Designing a nanobody against a DUF3224 protein

The nanobody covers a patch of strands and adjoining loops on its target, a DUF3224 domain-containing protein from Actinomycetes. This surface is rich in tryptophan, proline, valine and glycine.

Target sequence: MGKTATGTMKWEPWQPQPYAVQDGGPVLSRGTVVNHYTGDLVATGALECLVLTEADGTSPFQGLERVTGSLDGRQGSFVFRLDGVVRPGTAEATLTVVPDSGTGDLKGLRGEARYTSGNVGPDGHAEFTFEYELD

Starting nanobody: EVQLVESGGGLVQPGGSLRLSCAASGFTSDISWTAWFRQAPGKEREFVAESVFGSWLLYGASVVGRFTMSRDDSKNTVYLQMNSLRAEDTAVYYCAAVTTDSDGDLYEYWGQGTLVTVSS

This is the structural model for those sequences.
């Protein structure tokens, strides 16, 4: 039926770049992020990310990430739709496989992952859990 | 004893610059997140800047493009470089932090603040 993959994701250093500022409103930023997955998913992700920083510092973020590599030994690529939020001491995200985005041995992949990175060390990483199915 | 100590405040003319420092000491857990807030007389505390994931620097709308946050891990110190200062930047500036063993959505540790006055 469904399967569970777990592991660690590390990101290469990056800096959101502000692109729209409205007086009295939030700051919009964006960036390209390279993610490295290890564990049951061994892959590289290319994420285009949008970040909205609210007046209290809470920062929702969203993006699309093309993930290329191996999931439980199956080679291919797929796209995560990422939806998350940063608050003091906490970052969390839900990642959903975009329907019909799987290629190679990952054709037909469906699933949802999530991470929480409140214990981010100096090398910047998150623990993830990915619940998935293959057709 | 756990402390965050701000310094570098003072009187500056509009258009001028200041650099604030926040030195951390006495922590037994690593500091994972840091931020600057400010409070002008008679106003609520306002978010200024934060360092997220050890790499993201996020800024409030009123300061983005003018203020830059940085850190020196060898000194356990974070900085706020404030350029193009305006009268509206007059406030007490506070440093705040969360450690790796925190499980809350709130900054747990706060300094006593340093006063910045922007006046001609």

Every structure and binding verdict here comes from computation, not measurement. Numbering runs sequentially along each chain rather than by an antibody scheme. Target residues are always labelled as such, and all others belong to the binder. Each round mutates the parent, the best design so far.

1. Y59, in the binding loop CDR2, only grazes target V27 and T53. Would Y59->V likely compromise the binder's hold? Prediction: Unlikely; the hold probably stays the same, and the parent is kept. Valine grazes the same residues, suggesting that the ring adds little here.

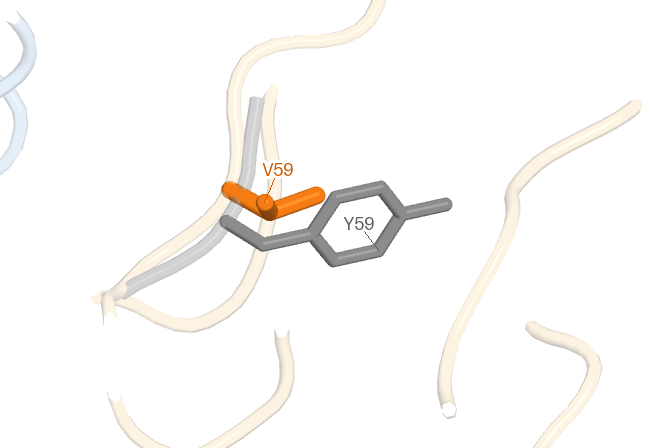
Y59->V, with the old side chain gray and the new one orange; target residues, blue in close-ups, are too distant to appear here. Here and below, any dashes link polar atoms that lie close in one sampled model; the description keeps to bonds found in a majority of the models.

2. S32 in CDR1 brushes target G118 and V120. Should S32->T be considered a gain-of-binding variant? Prediction: No, the effect on binding is neutral, and the parent stays. Threonine brushes only target V120, so its extra methyl group apparently finds nothing useful to fill.

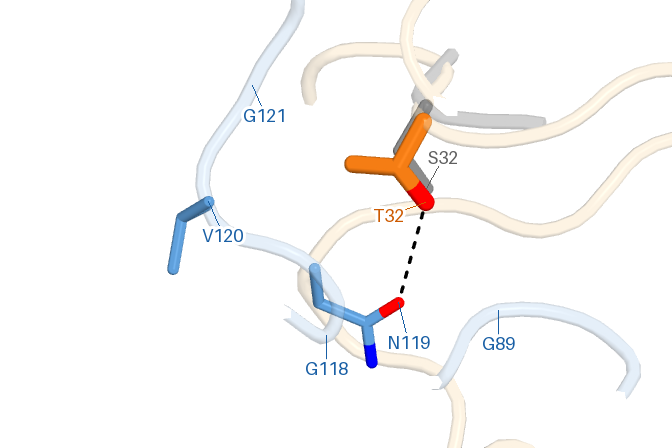
S32->T beside target G89 and G118 to G121.

3. In CDR2, F53 rests against target W11, V86, A91 and V120, while L57 meets target Q15 through packing and a backbone hydrogen bond. Is the interaction likely to be reinforced by F53->W with L57->F? Prediction: Yes, likely reinforced, and both mutations carry forward. W53 lies against target W11, A91 and S117, F57 keeps the links to target Q15, and S102 gains a backbone hydrogen bond to target N119. Larger rings may cover the surface better, though neither mutation can be credited alone.

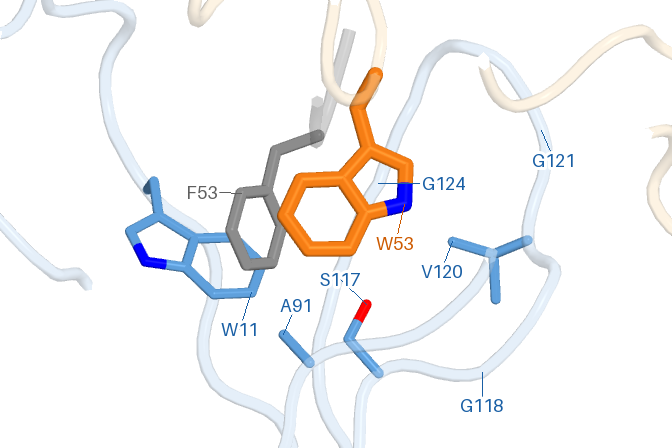
F53->W among target W11, A91, S117 and V120.

4. S32 skims target N119 and V120, and F57 contacts target Q15. Is S32->G with F57->W a downgrade from the parent? Prediction: No, essentially a lateral move, and neither is adopted. G32 skims target V120, while W57 preserves the packing and hydrogen bond with target Q15. A backbone bond needs no particular ring, which may explain the tolerance.

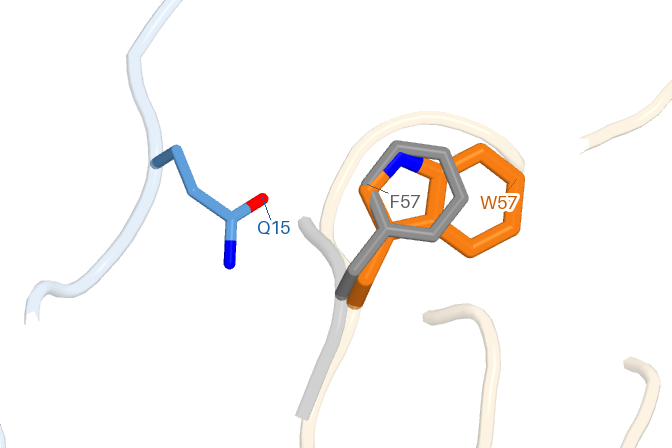
F57->W next to target Q15.

5. In CDR3, T100 sits against target N119 and V120, and D105 lightly touches target R87, P88 and T90. Would you expect T100->N with D105->L to help the binder engage? Prediction: No, engagement seems unaffected, so the parent stands. N100 retains target N119, and L105 grazes target P88. V98 gains packing with target P88 and G89 while S102 loses its hydrogen bond, perhaps an even trade.

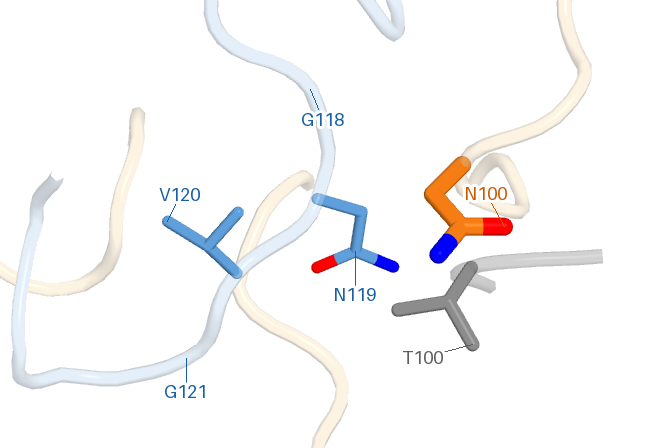
T100->N beside target G118 to G121.

6. In CDR1, I31 has no lasting contact, and W33 spans target V86 to T90. Y107 in CDR3 leans on target P88. Would I31->N, W33->I and Y107->M together compromise the hold? Prediction: Unlikely; it probably stays the same, and the parent remains. N31 skims target V120 and G121, while I33 and M107 lose steady contact. The binder shifts, bringing T34 onto target G89, F47 onto target P88 and E50 into a hydrogen bond with target S59, which may compensate for the missing rings.

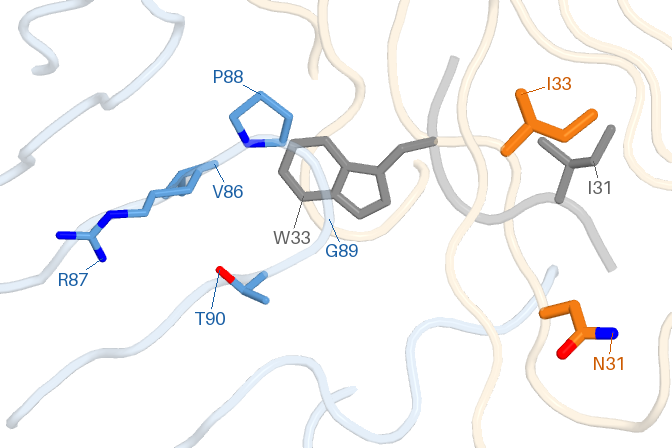
W33->I and I31->N, with target V86 to T90.

7. V52 in CDR2 rests on target V86. Should V52->F be considered a gain-of-binding variant? Prediction: Yes, it is expected to gain binding and becomes the parent. F52 reaches target W11 and A91, and W56 now meets target W11 too. The larger hydrophobic side chain probably fills space over these strands that valine cannot reach.

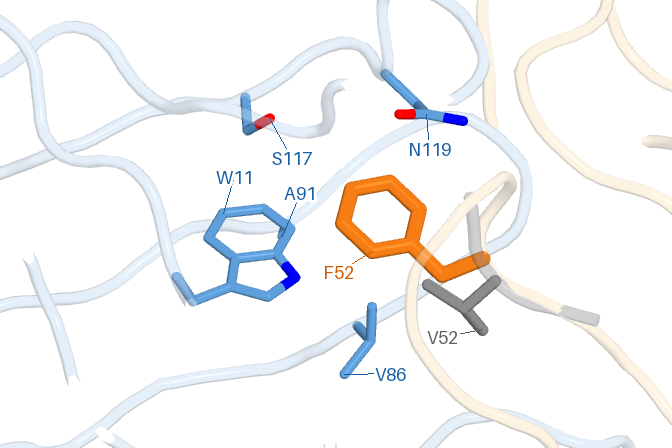
V52->F among target W11, V86 and A91.

8. S55 in CDR2 grazes target W14, while D103 in CDR3 has no stable contact. Is the interaction likely to be reinforced by S55->V with D103->S? Prediction: No, likely undermined, so the parent is kept. V55 only brushes target W11 and P13 to Q15, S103 stays unengaged, and W56 loses target W11. The contacts hint at position 55, but this pair cannot settle the cause.

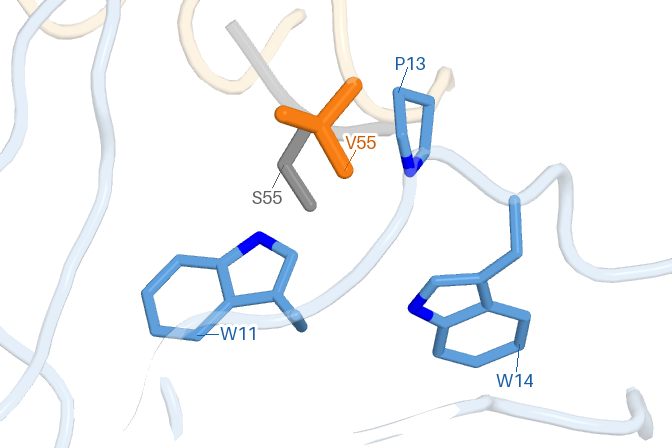
S55->V near target W11, P13 and W14.

9. T34 in CDR1 makes no steady contact, and S55 skims target W14. Should T34->S with S55->V count as a downgrade? Prediction: Yes, a downgrade, and both are dropped. S34 remains unengaged, while V55 presses against target W11. Added nonpolar contact apparently does not guarantee a better interface.

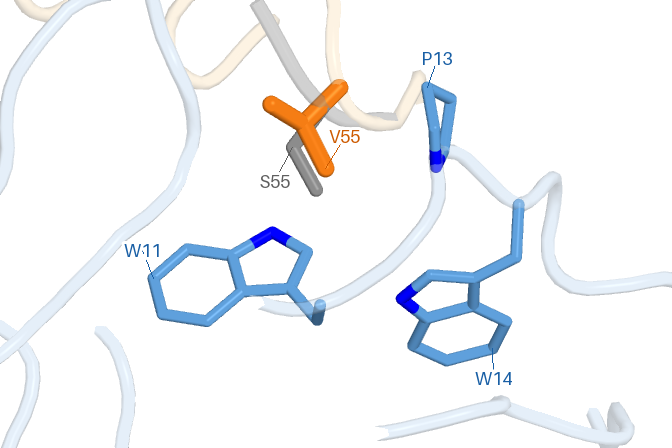
S55->V alongside target W11, P13 and W14.

10. T99 in CDR3 lacks a lasting contact, and S55 lies at the edge of target W14. Would you expect S55->V with T99->D to help engagement? Prediction: No, it should hinder engagement; the parent stays. V55 meets target P13, and D99 finds no partner. W33 loses target R87 and W56 loses target W11, suggesting a disturbed fit.

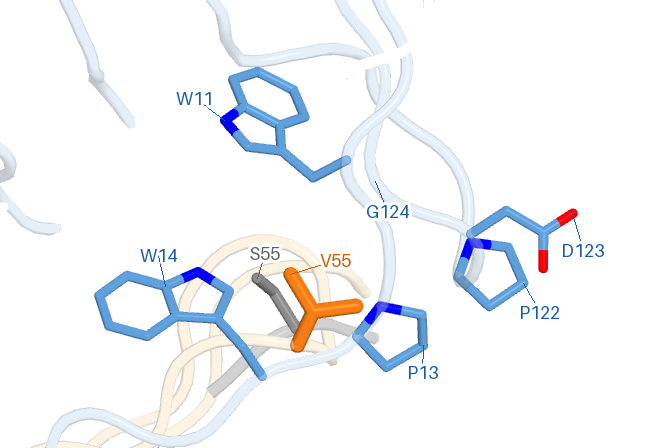
S55->V with target W11, P13, W14 and P122 to G124.

11. The parent's S55 has only its faint contact with target W14. Would S55->V alone compromise the hold? Prediction: Yes, it likely does, and serine is retained. V55 settles on target W11, while W56 loses that contact. Valine alone is thus enough for a predicted loss, probably because this site suits a small polar side chain better than a branched, nonpolar one.

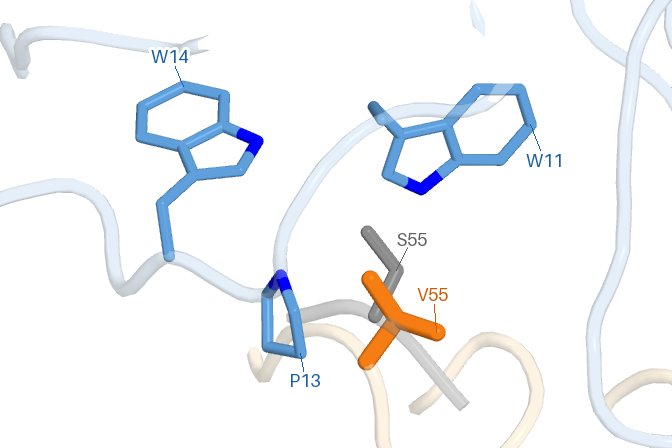
S55->V by target W11, P13 and W14.

12. F57 packs against target Q15 and hydrogen bonds to it, and T100 rests on target V120. Is F57->L with T100->S a gain-of-binding variant? Prediction: No, it loses binding in the model and is set aside. L57 keeps the packing but lacks the bond, and S100 merely skims target G118 and V120. Smaller side chains may fit more loosely, although leucine does form that bond in the starting design.

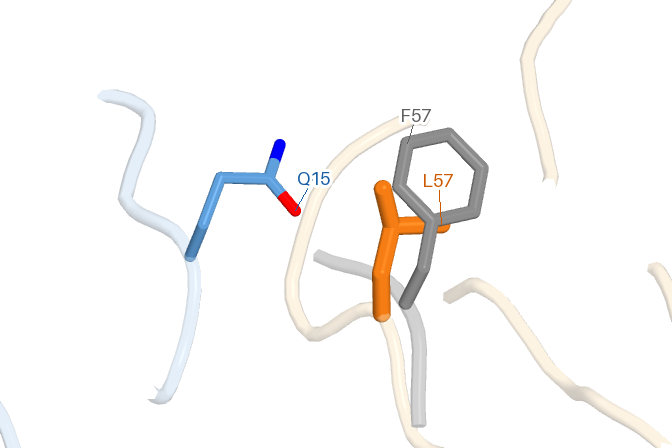
F57->L next to target Q15.

13. F52 contacts target W11 and A91, W56 in CDR2 covers target W11, W14 and P16, and D105 shares a backbone hydrogen bond with target P88. Are F52->L, W56->F and D105->N together likely to reinforce the interaction? Prediction: Yes, likely reinforced, and all three enter the parent. L52 lies along target G89, T90 and A91, F56 covers target W14, P16 and V86, and N105 has no steady contact. S55 gains a backbone-to-backbone hydrogen bond with target W14. Slimmer hydrophobic residues may let CDR2 settle closer, but no mutation is tested separately.

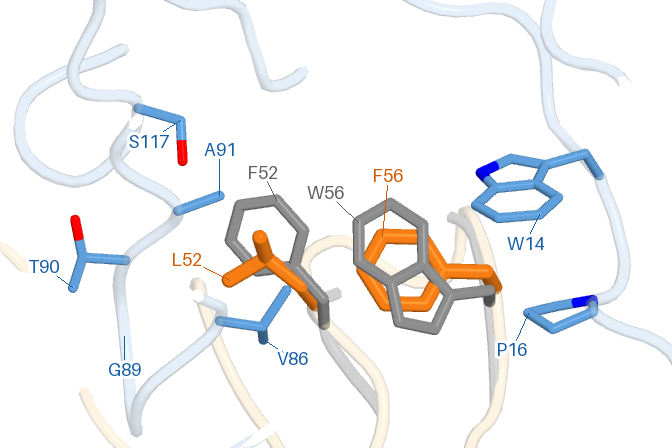
W56->F and F52->L among target W14, P16, V86 and G89 to A91.

14. L52 lines target G89 to A91, L58 in CDR2 meets target P16 and V51, and T100 meets target G118 and N119. Is combining L52->F, L58->V and T100->D a downgrade? Prediction: Yes, a downgrade, leaving the parent in place. F52 moves to target V86, V58 moves to target T53, and D100 only grazes target G89 and N119. S55 loses its packing and hydrogen bond with target W11. Phenylalanine at 52 is favored in round 7, so the cost may reflect its new surroundings or the other mutations.

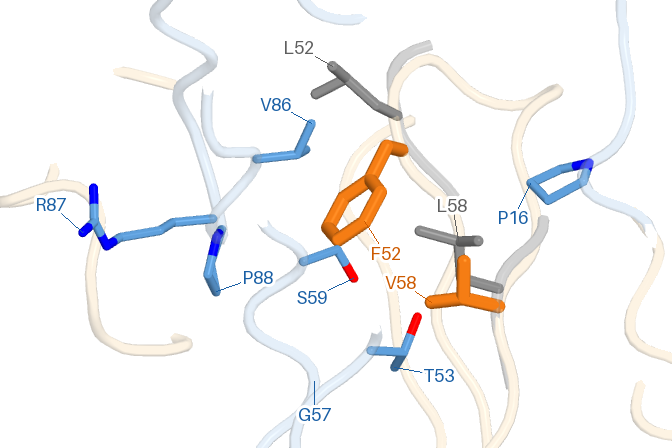
L52->F and L58->V with target P16, T53 and V86 to P88.

15. E50 in CDR2 rests against target G57, and L52 against target G89 to A91. Would you expect E50->I with L52->D to help engagement? Prediction: No, it should hinder engagement severely, and the parent stays. No reliable pose emerges, so contacts cannot explain the result. One plausible cost is burying a charged aspartate where the other residues tried are all hydrophobic, though E50->I may contribute.

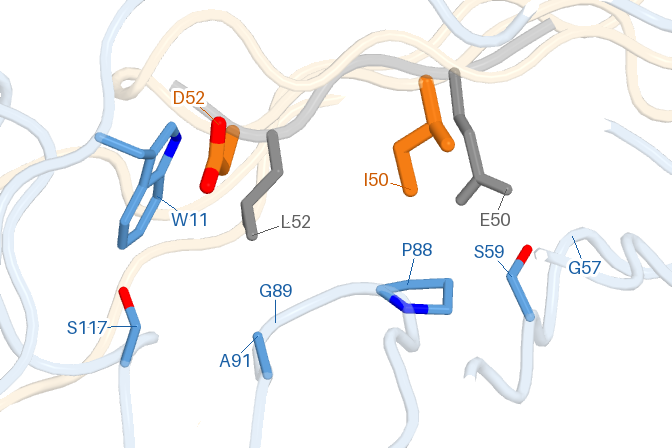
L52->D and E50->I with target W11, G57, S59, G89 and A91.

16. S32 brushes target G89, F56 covers target W14, P16 and V86, and T100 meets target G118 and N119. Would S32->Y, F56->W and T100->E compromise the hold? Prediction: Yes, likely by a large margin, and none is kept. Y32 reaches target N119 to G121, W56 adds target Q15, and E100 just grazes target N119. L52 loses target G89 to A91, suggesting that the combined bulk lifts it away.

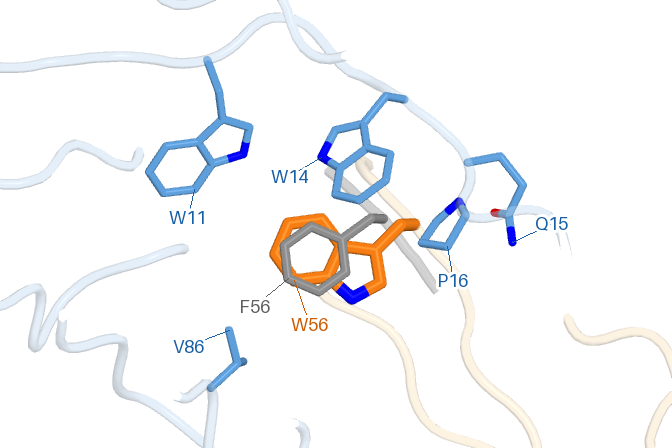
F56->W among target W11, W14, Q15, P16 and V86.

17. S32 makes only light contact with target G89. Should S32->Y alone be considered a gain-of-binding variant? Prediction: No, it is expected to lose binding, so serine stays. Y32 spreads over target N119 to P122, but L52 again loses target G89 to A91. The ring may act as a wedge, and the larger drop in round 16 suggests a further cost from the accompanying mutations.

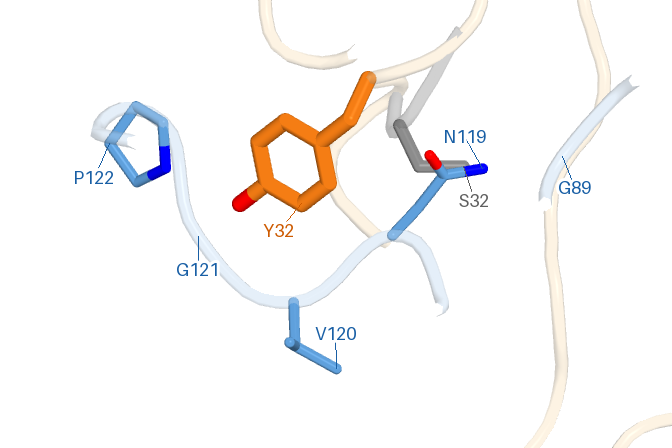
S32->Y beside target G89 and N119 to P122.

18. T100 sits against target G118 and N119. Is the interaction likely to be reinforced by T100->N? Prediction: No, likely undermined, and the parent is retained. N100 only skims target G118, V120 and G121, and L52 loses target G89 to A91. Threonine may seat this loop better in the present parent; the neutral result in round 5 involves a different parent and a second mutation.

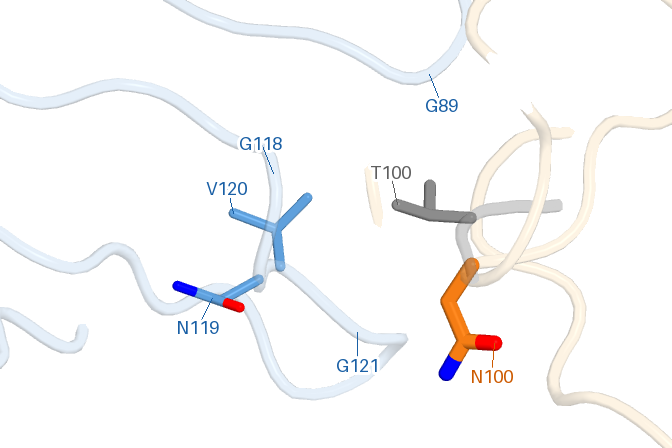
T100->N near target G89 and G118 to G121.

The best design comes from round 13 and differs from the start by V52->L, F53->W, W56->F, L57->F and D105->N. It is predicted to bind far better than the starting nanobody, with a confidently modelled interface.

Final nanobody: EVQLVESGGGLVQPGGSLRLSCAASGFTSDISWTAWFRQAPGKEREFVAESLWGSFFLYGASVVGRFTMSRDDSKNTVYLQMNSLRAEDTAVYYCAAVTTDSDGNLYEYWGQGTLVTVSS

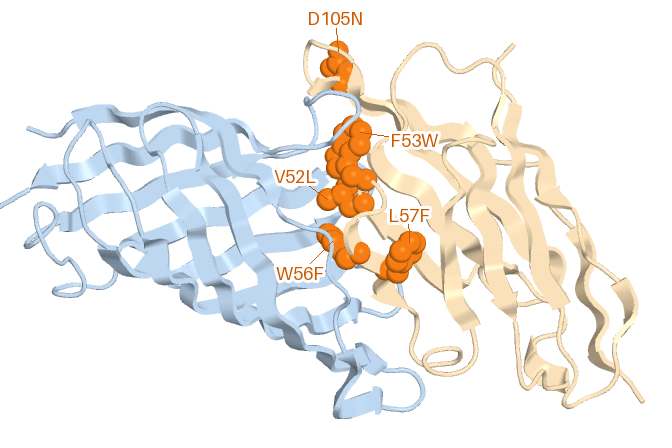
The final complex, with the target pale blue, the binder pale orange and side chains that differ from the start as orange spheres.

The predictions favor an interface carried by a largely hydrophobic CDR2. Position 52 suits a nonpolar side chain, with leucine lining target G89 to A91 in the best design. Aromatic residues cover the surroundings: W53 on target V120 to P122, F56 on target W14, P16 and V86, and F57 on target Q15. L58 adds packing with target P16 and V51, while small, polar S55 hydrogen bonds to target W11 and, through its backbone, to target W14.

Around this core, the predictions favor a small residue at 32 and threonine at 100. Framework residues F47 and V64 extend the contact but are untested, whereas W33, Y59 and Y107 appear replaceable in the settings tried. The models argue against valine at 55, tyrosine at 32 and, in the best design, asparagine at 100. Negative charge at 52 or 100 is also suspect, although it appears only alongside other mutations. Extra bulk seems worth avoiding wherever it disturbs the fit of CDR2.